# Editing a minibinder against an OmpR/PhoB-type domain

The starting design was a helical minibinder of 70 residues, set against an OmpR/PhoB-type domain-containing protein from Alphaproteobacteria. All structures and binding effects described here were computed, and none was measured in the laboratory.

Target sequence: MERALERPAPRRLLVGDVDLDPRTRSVKRGGRHVRIGPKEFRLLESLMEQPGRVLSRDELLRAVWGHAAEVELRTVDAHVSRLRRALVRGRESDPIETFRGVGYSFVER

Starting design: SPSDKEYFREKIKEVKTNEELIAFLKVLGKNVKDIEFFEEKVKEYMERNTPSQEAMRIYNKYMDEAEASQ

In silico complex, binder last:
């Protein structure tokens, strides 16, 4: 069903000071390279595609791990935690907002 | 209370806009302090609609209050 949809070419996302380039699989924050794994990259990309929108943990699980994965929702939480750790250094604000029991959003700061 | 929750189970079905969701959450938050029930009702709305940032900030406010009371 969802496999019938054509996916547009990957595009660079810039929200606030976070710059995500899917062609190079790179993330920069204010010019600093942010080193994250493939799942954290997809997670960040999913959130940044719809800034301000709250994505449920189930939506994020499907977007990052796919429909066939036997992955618990708390795995999403663990990866968000790692992503936050990589994104937030020094005096930088946390661009990810938590909605307990529901999901996460990416907010422009 | 069980009768309060029964009322809100029916009421959420009539909530179709973000303005209505905000009003719903404010009334729910004053009458029910069950964290899981809040999660349930917001997720029910999300199955058919996209909640606004304002609605979700109000959700977090009441979740924080409910958490602190436990």
């Amino acid at each position: 069903m969802e496999r019938a949809l054509e996916r547009p070419a990957p595009r660079r996302l810039l929200v606030g000071d976070v710059d995500l380039d899917p062609r190079t699989r790179s993330v920069k924050r204010g010019g600093r390279h942010v080193r994250i794994g493939p799942k954290e990259f997809r997670l960040l990309e999913s959130l940044m595609e719809q800034p301000g929108r709250v994505l449920s943990r189930d939506e994020l699980l499907r977007a990052v791990w796919g429909h066939a994965a036997e992955v618990e929702l708390r795995t999403v939480d663990a990866h968000v935690s790692r992503l936050r750790r990589a994104l937030v250094r020094g005096r930088e604000s946390d661009p990810i907002e938590t909605f307990r029991g529901v999901g996460y959003s990416f907010v422009e700061r | 209370s069980p009768s309060d929750k029964e009322y809100f189970r029916e009421k959420i079905k009539e909530v179709k806009t973000n303005e209505e969701l905000i009003a719903f959450l404010k009334v729910l938050g004053k009458n029910v302090k069950d964290i899981e029930f809040f999660e349930e009702k917001v997720k029910e709305y999300m199955e058919r609609n996209t909640p606004s940032q304002e609605a979700m900030r109000i959700y977090n406010k009441y979740m924080d209050e409910a958490e602190a009371s436990q």

The binder faced the target's strands and loops with helices 3 and 4 and the loop between them. On helix 3, Glu39 lay against target Gly101, and Met46 against target Ser56 and Val102. Thr50, in the loop, touched target Arg53.

Along helix 4, Gln53 met target Gly52, and Met56 covered target Val54 and Phe99. Tyr59 and Asn60 hydrogen-bonded to the target backbone at Arg100 and Thr98 while resting on Val102 and Phe99, respectively. Met63 leaned on target Arg100, which also formed a salt bridge with binder Glu67.

Each step edited the baseline, meaning the best design up to that point.

## Step 1: Q53V

With Q53V, the modelled interaction got stronger. Valine kept the contact that glutamine had made with target Gly52 near the start of helix 4, and binder Arg57 now reached target Glu97. A compact nonpolar side chain may have let this end of the helix settle closer. Val53 entered the baseline.

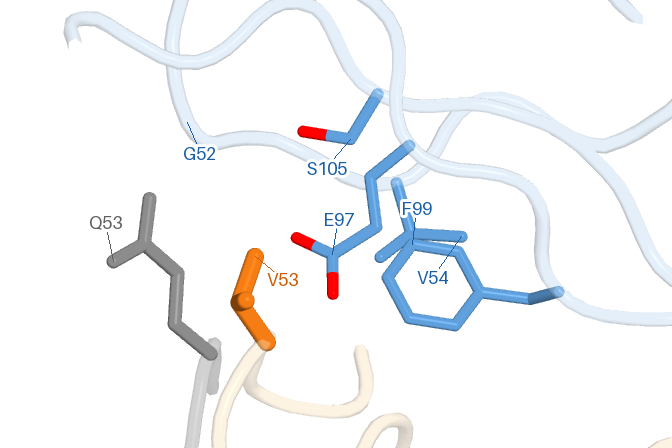
Q53V near target Gly52, Val54 and Glu97, with the old side chain gray, the new one orange and the target's residues blue. Each close-up shows one of several predicted models, with close polar atoms joined by dashes; some don't hold up in repeat predictions, and the text doesn't count them.

## Step 2: E39Q, V53H and N60F

Together, E39Q, V53H and N60F made predicted binding far weaker. The binder could no longer be placed reliably, so its new contacts were unknown. Glu39 had touched target Gly101 and Val53 target Gly52, while Asn60 had hydrogen-bonded to the backbone of target Thr98 and Arg100. Phenylalanine's side chain cannot make those bonds, a plausible cost, though any of the edits could have been responsible.

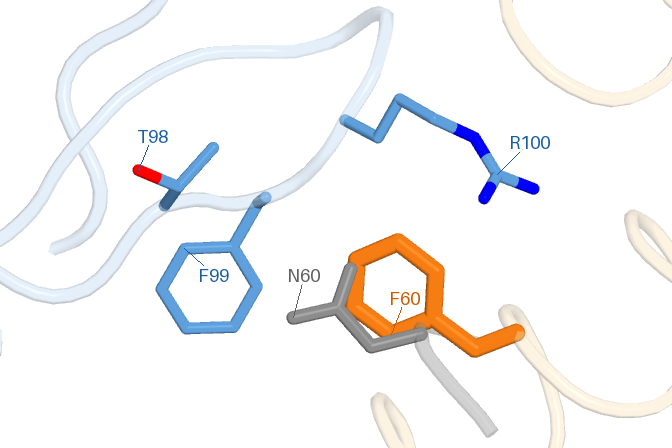
N60F beside target Thr98, Phe99 and Arg100.

## Step 3: R57K

R57K scored below the baseline. Arg57, on helix 4, had formed a salt bridge with target Glu97 despite the like charge of target Arg109 nearby. Lysine kept the positive charge, yet the binder's position became uncertain. Arginine's longer reach and broad guanidinium group probably mattered as well as its charge.

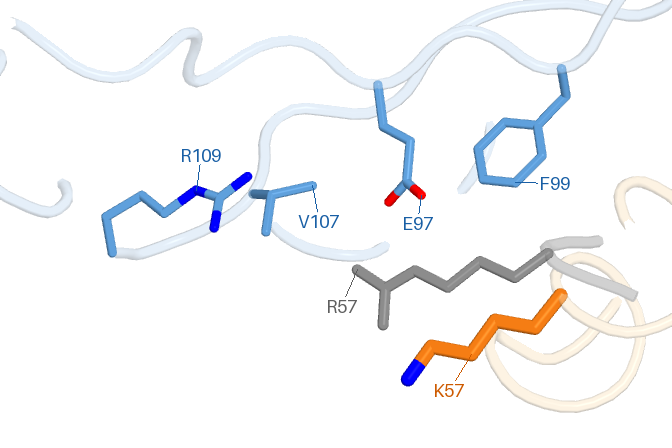
R57K with target Glu97, Phe99, Val107 and Arg109.

## Step 4: K41M

Predicted affinity increased with K41M. Neither side chain at this helix 3 position touched the target consistently. Elsewhere, binder Val42 gained contact with target Val102, Met46 rested on target Ser56, and Thr50 hydrogen-bonded to target Arg53. The effect was presumably indirect, perhaps through the seating of helix 3. Met41 was carried forward.

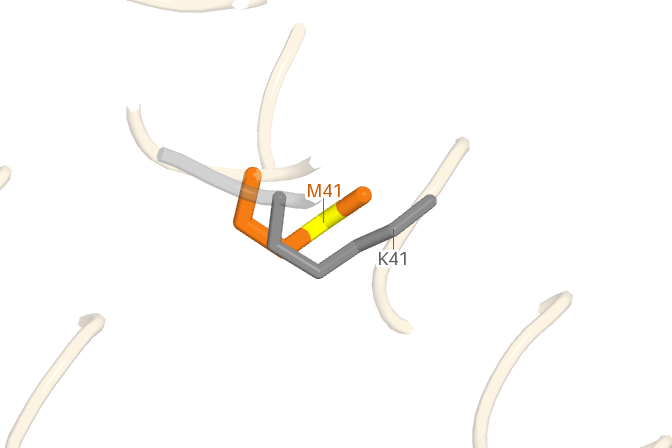
K41M, with no target residue near enough to be drawn.

## Step 5: M56P

The M56P variant was predicted to bind far more weakly. Met56 had spread across target Val54, Phe99 and Val102, and with proline no dependable binding arrangement emerged. Proline is too short to cover that hydrophobic patch and lacks the backbone NH that a helix needs, so both the contact and helix 4 may have suffered.

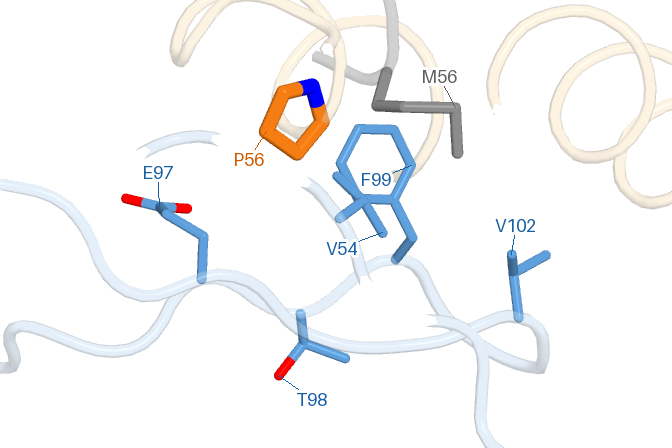
M56P facing target Val54, Phe99 and Val102.

## Step 6: Y59R

Y59R made the modelled interaction much weaker and left the binder's placement unresolved. Tyr59, on helix 4, had combined contact with target Val102 and a hydrogen bond to the backbone of target Arg100. Arginine can donate hydrogen bonds, but it probably could not reproduce the fit of the ring and its hydroxyl, and it brought a positive charge toward Arg100.

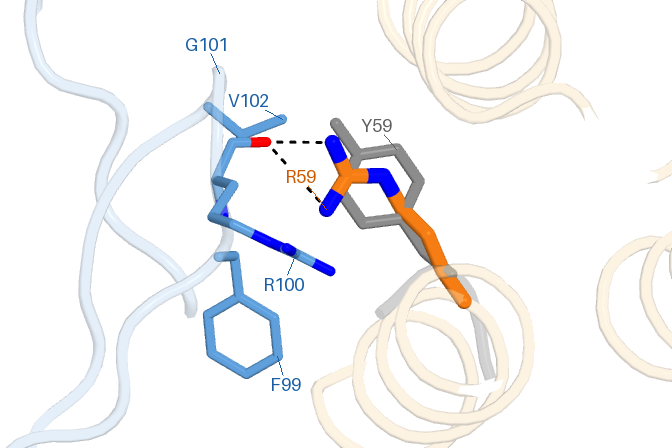
Y59R among target Phe99, Arg100, Gly101 and Val102.

## Step 7: E39K

Predicted affinity decreased with E39K. Glutamate on helix 3 had rested against target Gly101, whereas lysine only grazed Gly101 and Arg100. Reversing the charge near that arginine was plausibly unfavorable. Backbone hydrogen bonds appeared from binder Pro51 to target Val54 and from binder Val53 to target Gly52, but the baseline remained ahead.

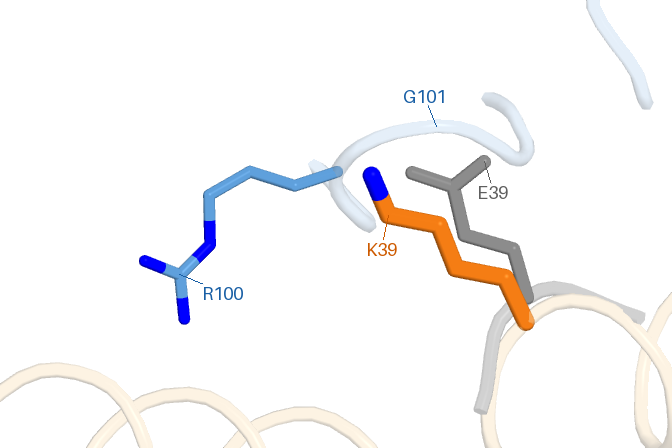
E39K next to target Arg100 and Gly101.

## Step 8: M46Y

M46Y left predicted binding about the same. Tyrosine preserved methionine's contacts from helix 3 to target Ser56 and Val102, adding hydrogen bonds to target Glu59 and the backbone of target Val54 and Ser56. New hydrogen bonds need not bring a net gain, because polar groups must give up water to form them. Met46 stayed.

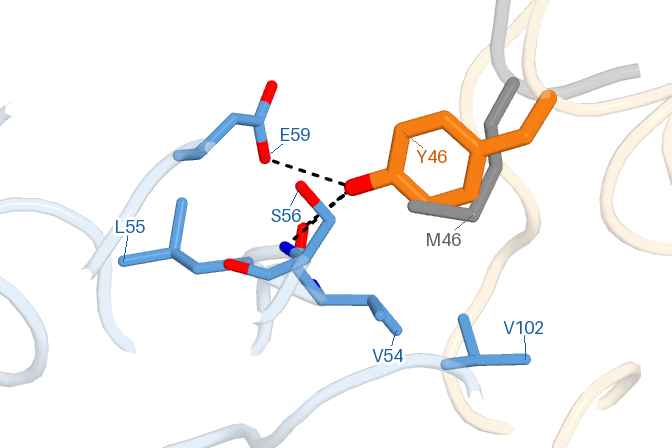
M46Y with target Val54, Ser56, Glu59 and Val102.

## Step 9: V42N, R57H and Y59P

The combination of V42N, R57H and Y59P scored far below the baseline, with no trustworthy model of the complex. Val42 and Tyr59 had both contacted target Val102, and Arg57 had paired with target Glu97. The edits put a polar group at a hydrophobic contact, shortened the salt-bridging residue and placed proline inside helix 4. Their individual costs could not be separated.

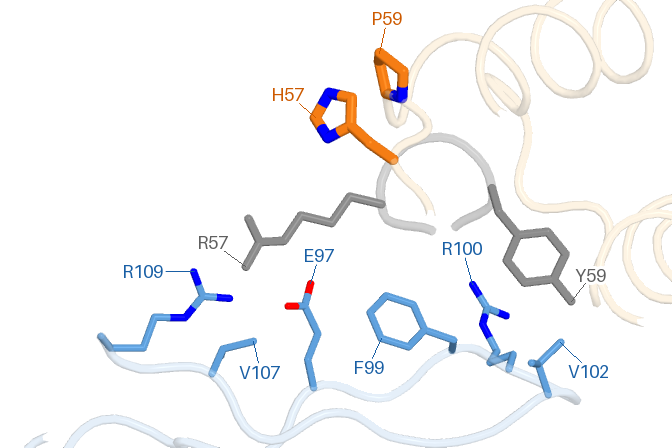
R57H and Y59P laid onto the earlier design's pose, near target Glu97, Phe99, Arg100 and Val102.

## Step 10: M46R, V53Q and R57S

Predicted binding was much weaker with M46R, V53Q and R57S, and where the binder sat was unclear. Met46 had touched target Ser56 and Val102, and Val53 target Gly52 and Val107. Serine could not replace Arg57's salt bridge with target Glu97. Glutamine reversed step 1, and arginine brought charge to a partly hydrophobic spot, so all three may have contributed.

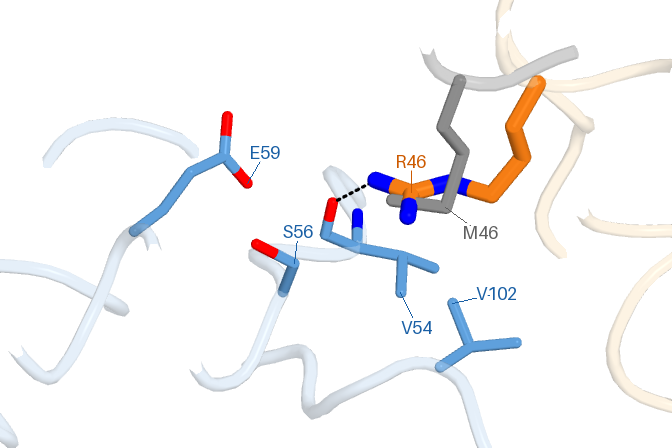
M46R beside target Val54, Ser56, Glu59 and Val102.

## Step 11: D4L

D4L scored about level with the baseline. Position 4 lay on helix 1, where neither aspartate nor leucine made lasting contact with the target. Trading charge for a hydrophobic group so far from the interface apparently mattered little, and Asp4 was retained.

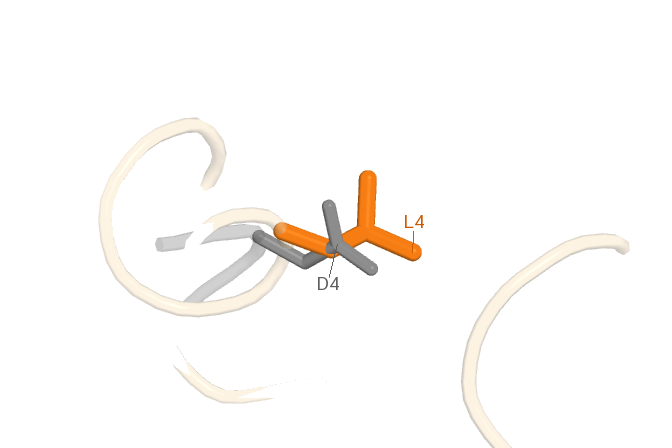
D4L, with no target residue within drawing distance.

## Step 12: Y59W

With Y59W, predicted affinity decreased sharply and the binder had no well-defined position. Tryptophan is aromatic, but it is bulkier than tyrosine and carries its hydrogen-bond donor in a different place. Taken with Y59R, this suggested that the site needed tyrosine's particular geometry to touch target Val102 while bonding to the backbone of target Arg100.

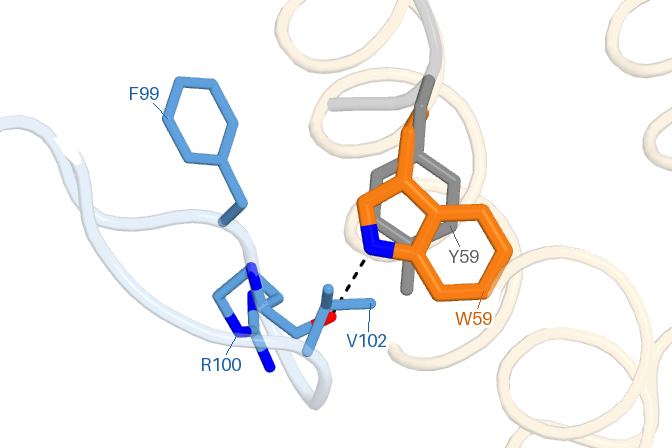
Y59W against target Phe99, Arg100 and Val102.

## Step 13: S52F

The S52F variant was predicted to bind far more tightly. Serine, in the loop before helix 4, had only brushed target Val54. Phenylalanine lay against target Arg53, whose long side chain and flat charged group probably suited an aromatic ring.

Binder Met46 also extended its contacts to target Val54 and Leu55, and Thr50's hydrogen bond to target Arg53 gave way to one involving backbone. Although Met56 lost touch with target Val102, this design became the baseline.

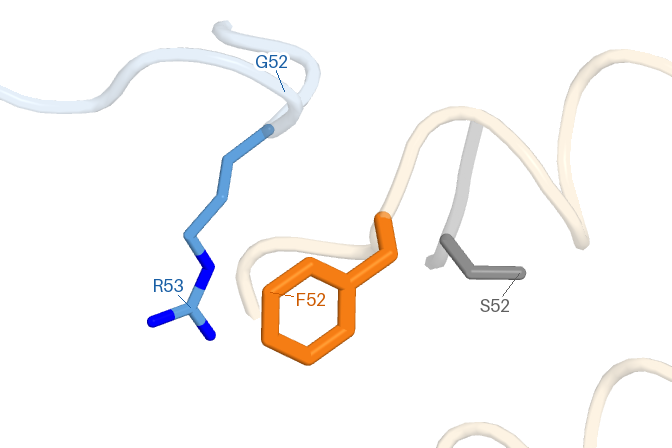
S52F alongside target Gly52 and Arg53.

## Step 14: V32I

V32I weakened the modelled interaction greatly, and the complex could not be predicted with confidence. Val32 sat in a binder loop and had no regular contact with the target, so the contacts did not explain the result. The extra bulk may have disturbed the binder's own fold.

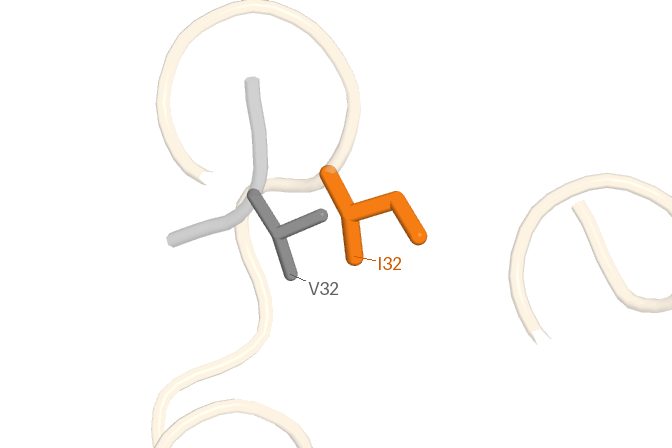
V32I laid onto the earlier design's pose, with no target residue close enough to show.

## Step 15: M46L, F52Y and E67I

Predicted affinity was essentially unchanged by M46L, F52Y and E67I together. Leu46 kept methionine's contacts with target Val54, Ser56 and Val102 but lost Leu55. Tyr52 still lay against target Arg53 and added a hydrogen bond to it. Ile67 touched target Arg100 without glutamate's salt bridge.

Binder Tyr59 gained contact with target Phe99 and Met63 with target Arg100, while binder Lys43 came near the like-charged target Arg57. Gains and losses may have cancelled, and none of the edits was kept.

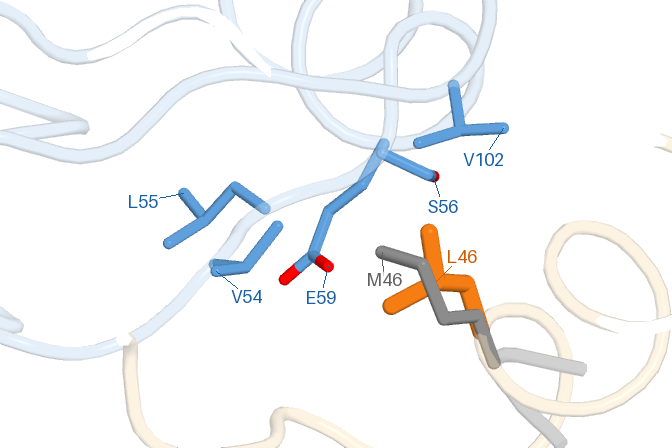
M46L with target Val54, Leu55, Ser56 and Val102.

## Step 16: E39P, V42I and K43L

The helix 3 edits E39P, V42I and K43L together scored above the baseline. Pro39 sat against target Gly101, where glutamate had by then made only glancing contact. Ile42 and Leu43 both met target Val102, as valine and lysine had, and binder Met56 and Tyr59 picked up target Val102 and Phe99, respectively. A more hydrophobic surround for Val102 was a likely benefit, though no single edit could be credited. All three were carried forward.

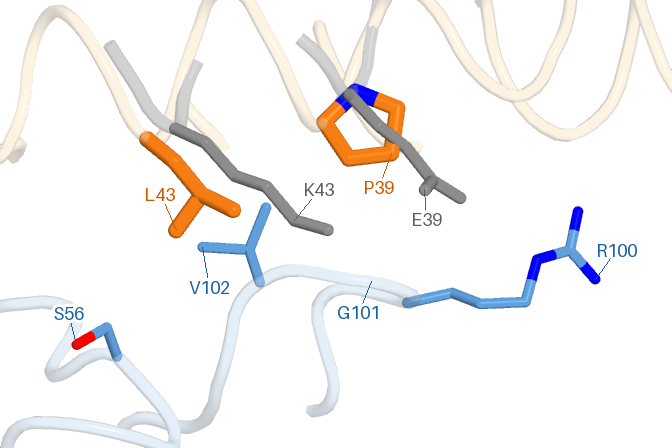
E39P and K43L near target Ser56, Arg100, Gly101 and Val102.

## Step 17: V53W, N60L and M63E

With V53W, N60L and M63E, predicted binding was far weaker, and no reliable placement was found. Val53 had fitted against target Gly52 and Val107, with a backbone hydrogen bond to Gly52, and tryptophan may have been too large. Leucine could not replace Asn60's hydrogen bond to the backbone of target Thr98, and glutamate changed Met63's nonpolar contact with target Arg100. The loss could not be assigned among them.

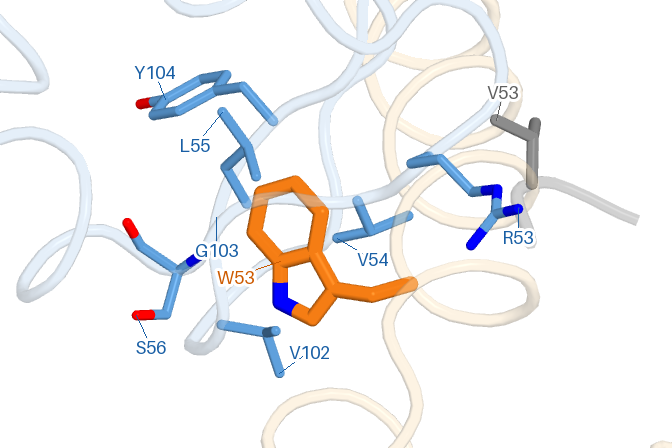
V53W laid onto the earlier design's pose, with target Arg53, Val54, Leu55 and Val102.

## The final design

The best design came from step 16 and carried E39P, K41M, V42I, K43L, S52F and Q53V. It was predicted to bind far more tightly than the starting design, with a confidently modelled interface.

Final design: SPSDKEYFREKIKEVKTNEELIAFLKVLGKNVKDIEFFPEMILEYMERNTPFVEAMRIYNKYMDEAEASQ

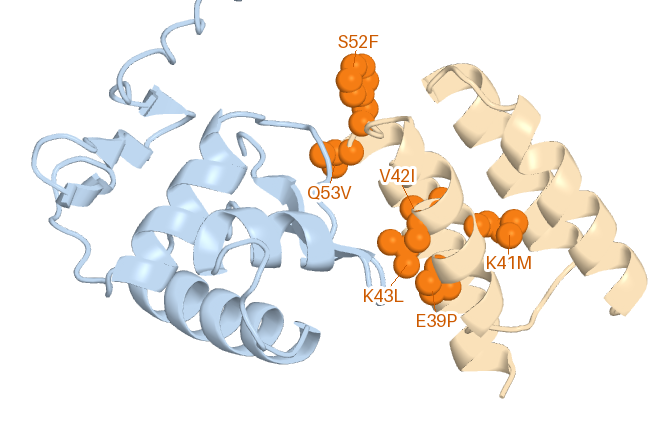
The whole final complex, with the target pale blue, the binder pale orange and the side chains that differ from the start as orange spheres.

## What this target wants from a binder

The predictions favor hydrophobic cover over target Val54, Phe99 and Val102, supplied by binder Ile42, Leu43, Met46, Met56 and Tyr59, with Pro39 against target Gly101. Position 46 also accepted tyrosine. At the end of the connecting loop, they favor an aromatic residue at 52 against target Arg53, followed by a compact valine at 53.

The polar contacts appear to need precise geometry: Arg57 for target Glu97 and Tyr59 for the backbone of target Arg100. Asn60, bonded to the backbone of target Thr98, and Met63 and Glu67, beside target Arg100, completed the interface, but were only changed in combinations, so their requirements are less certain.

The predictions argue against proline at 56 or elsewhere within helix 4, arginine or tryptophan at 59, and lysine at 39 or 57. Residues outside the interface also need care, since the predictions favor methionine over lysine at 41 and valine over isoleucine at 32.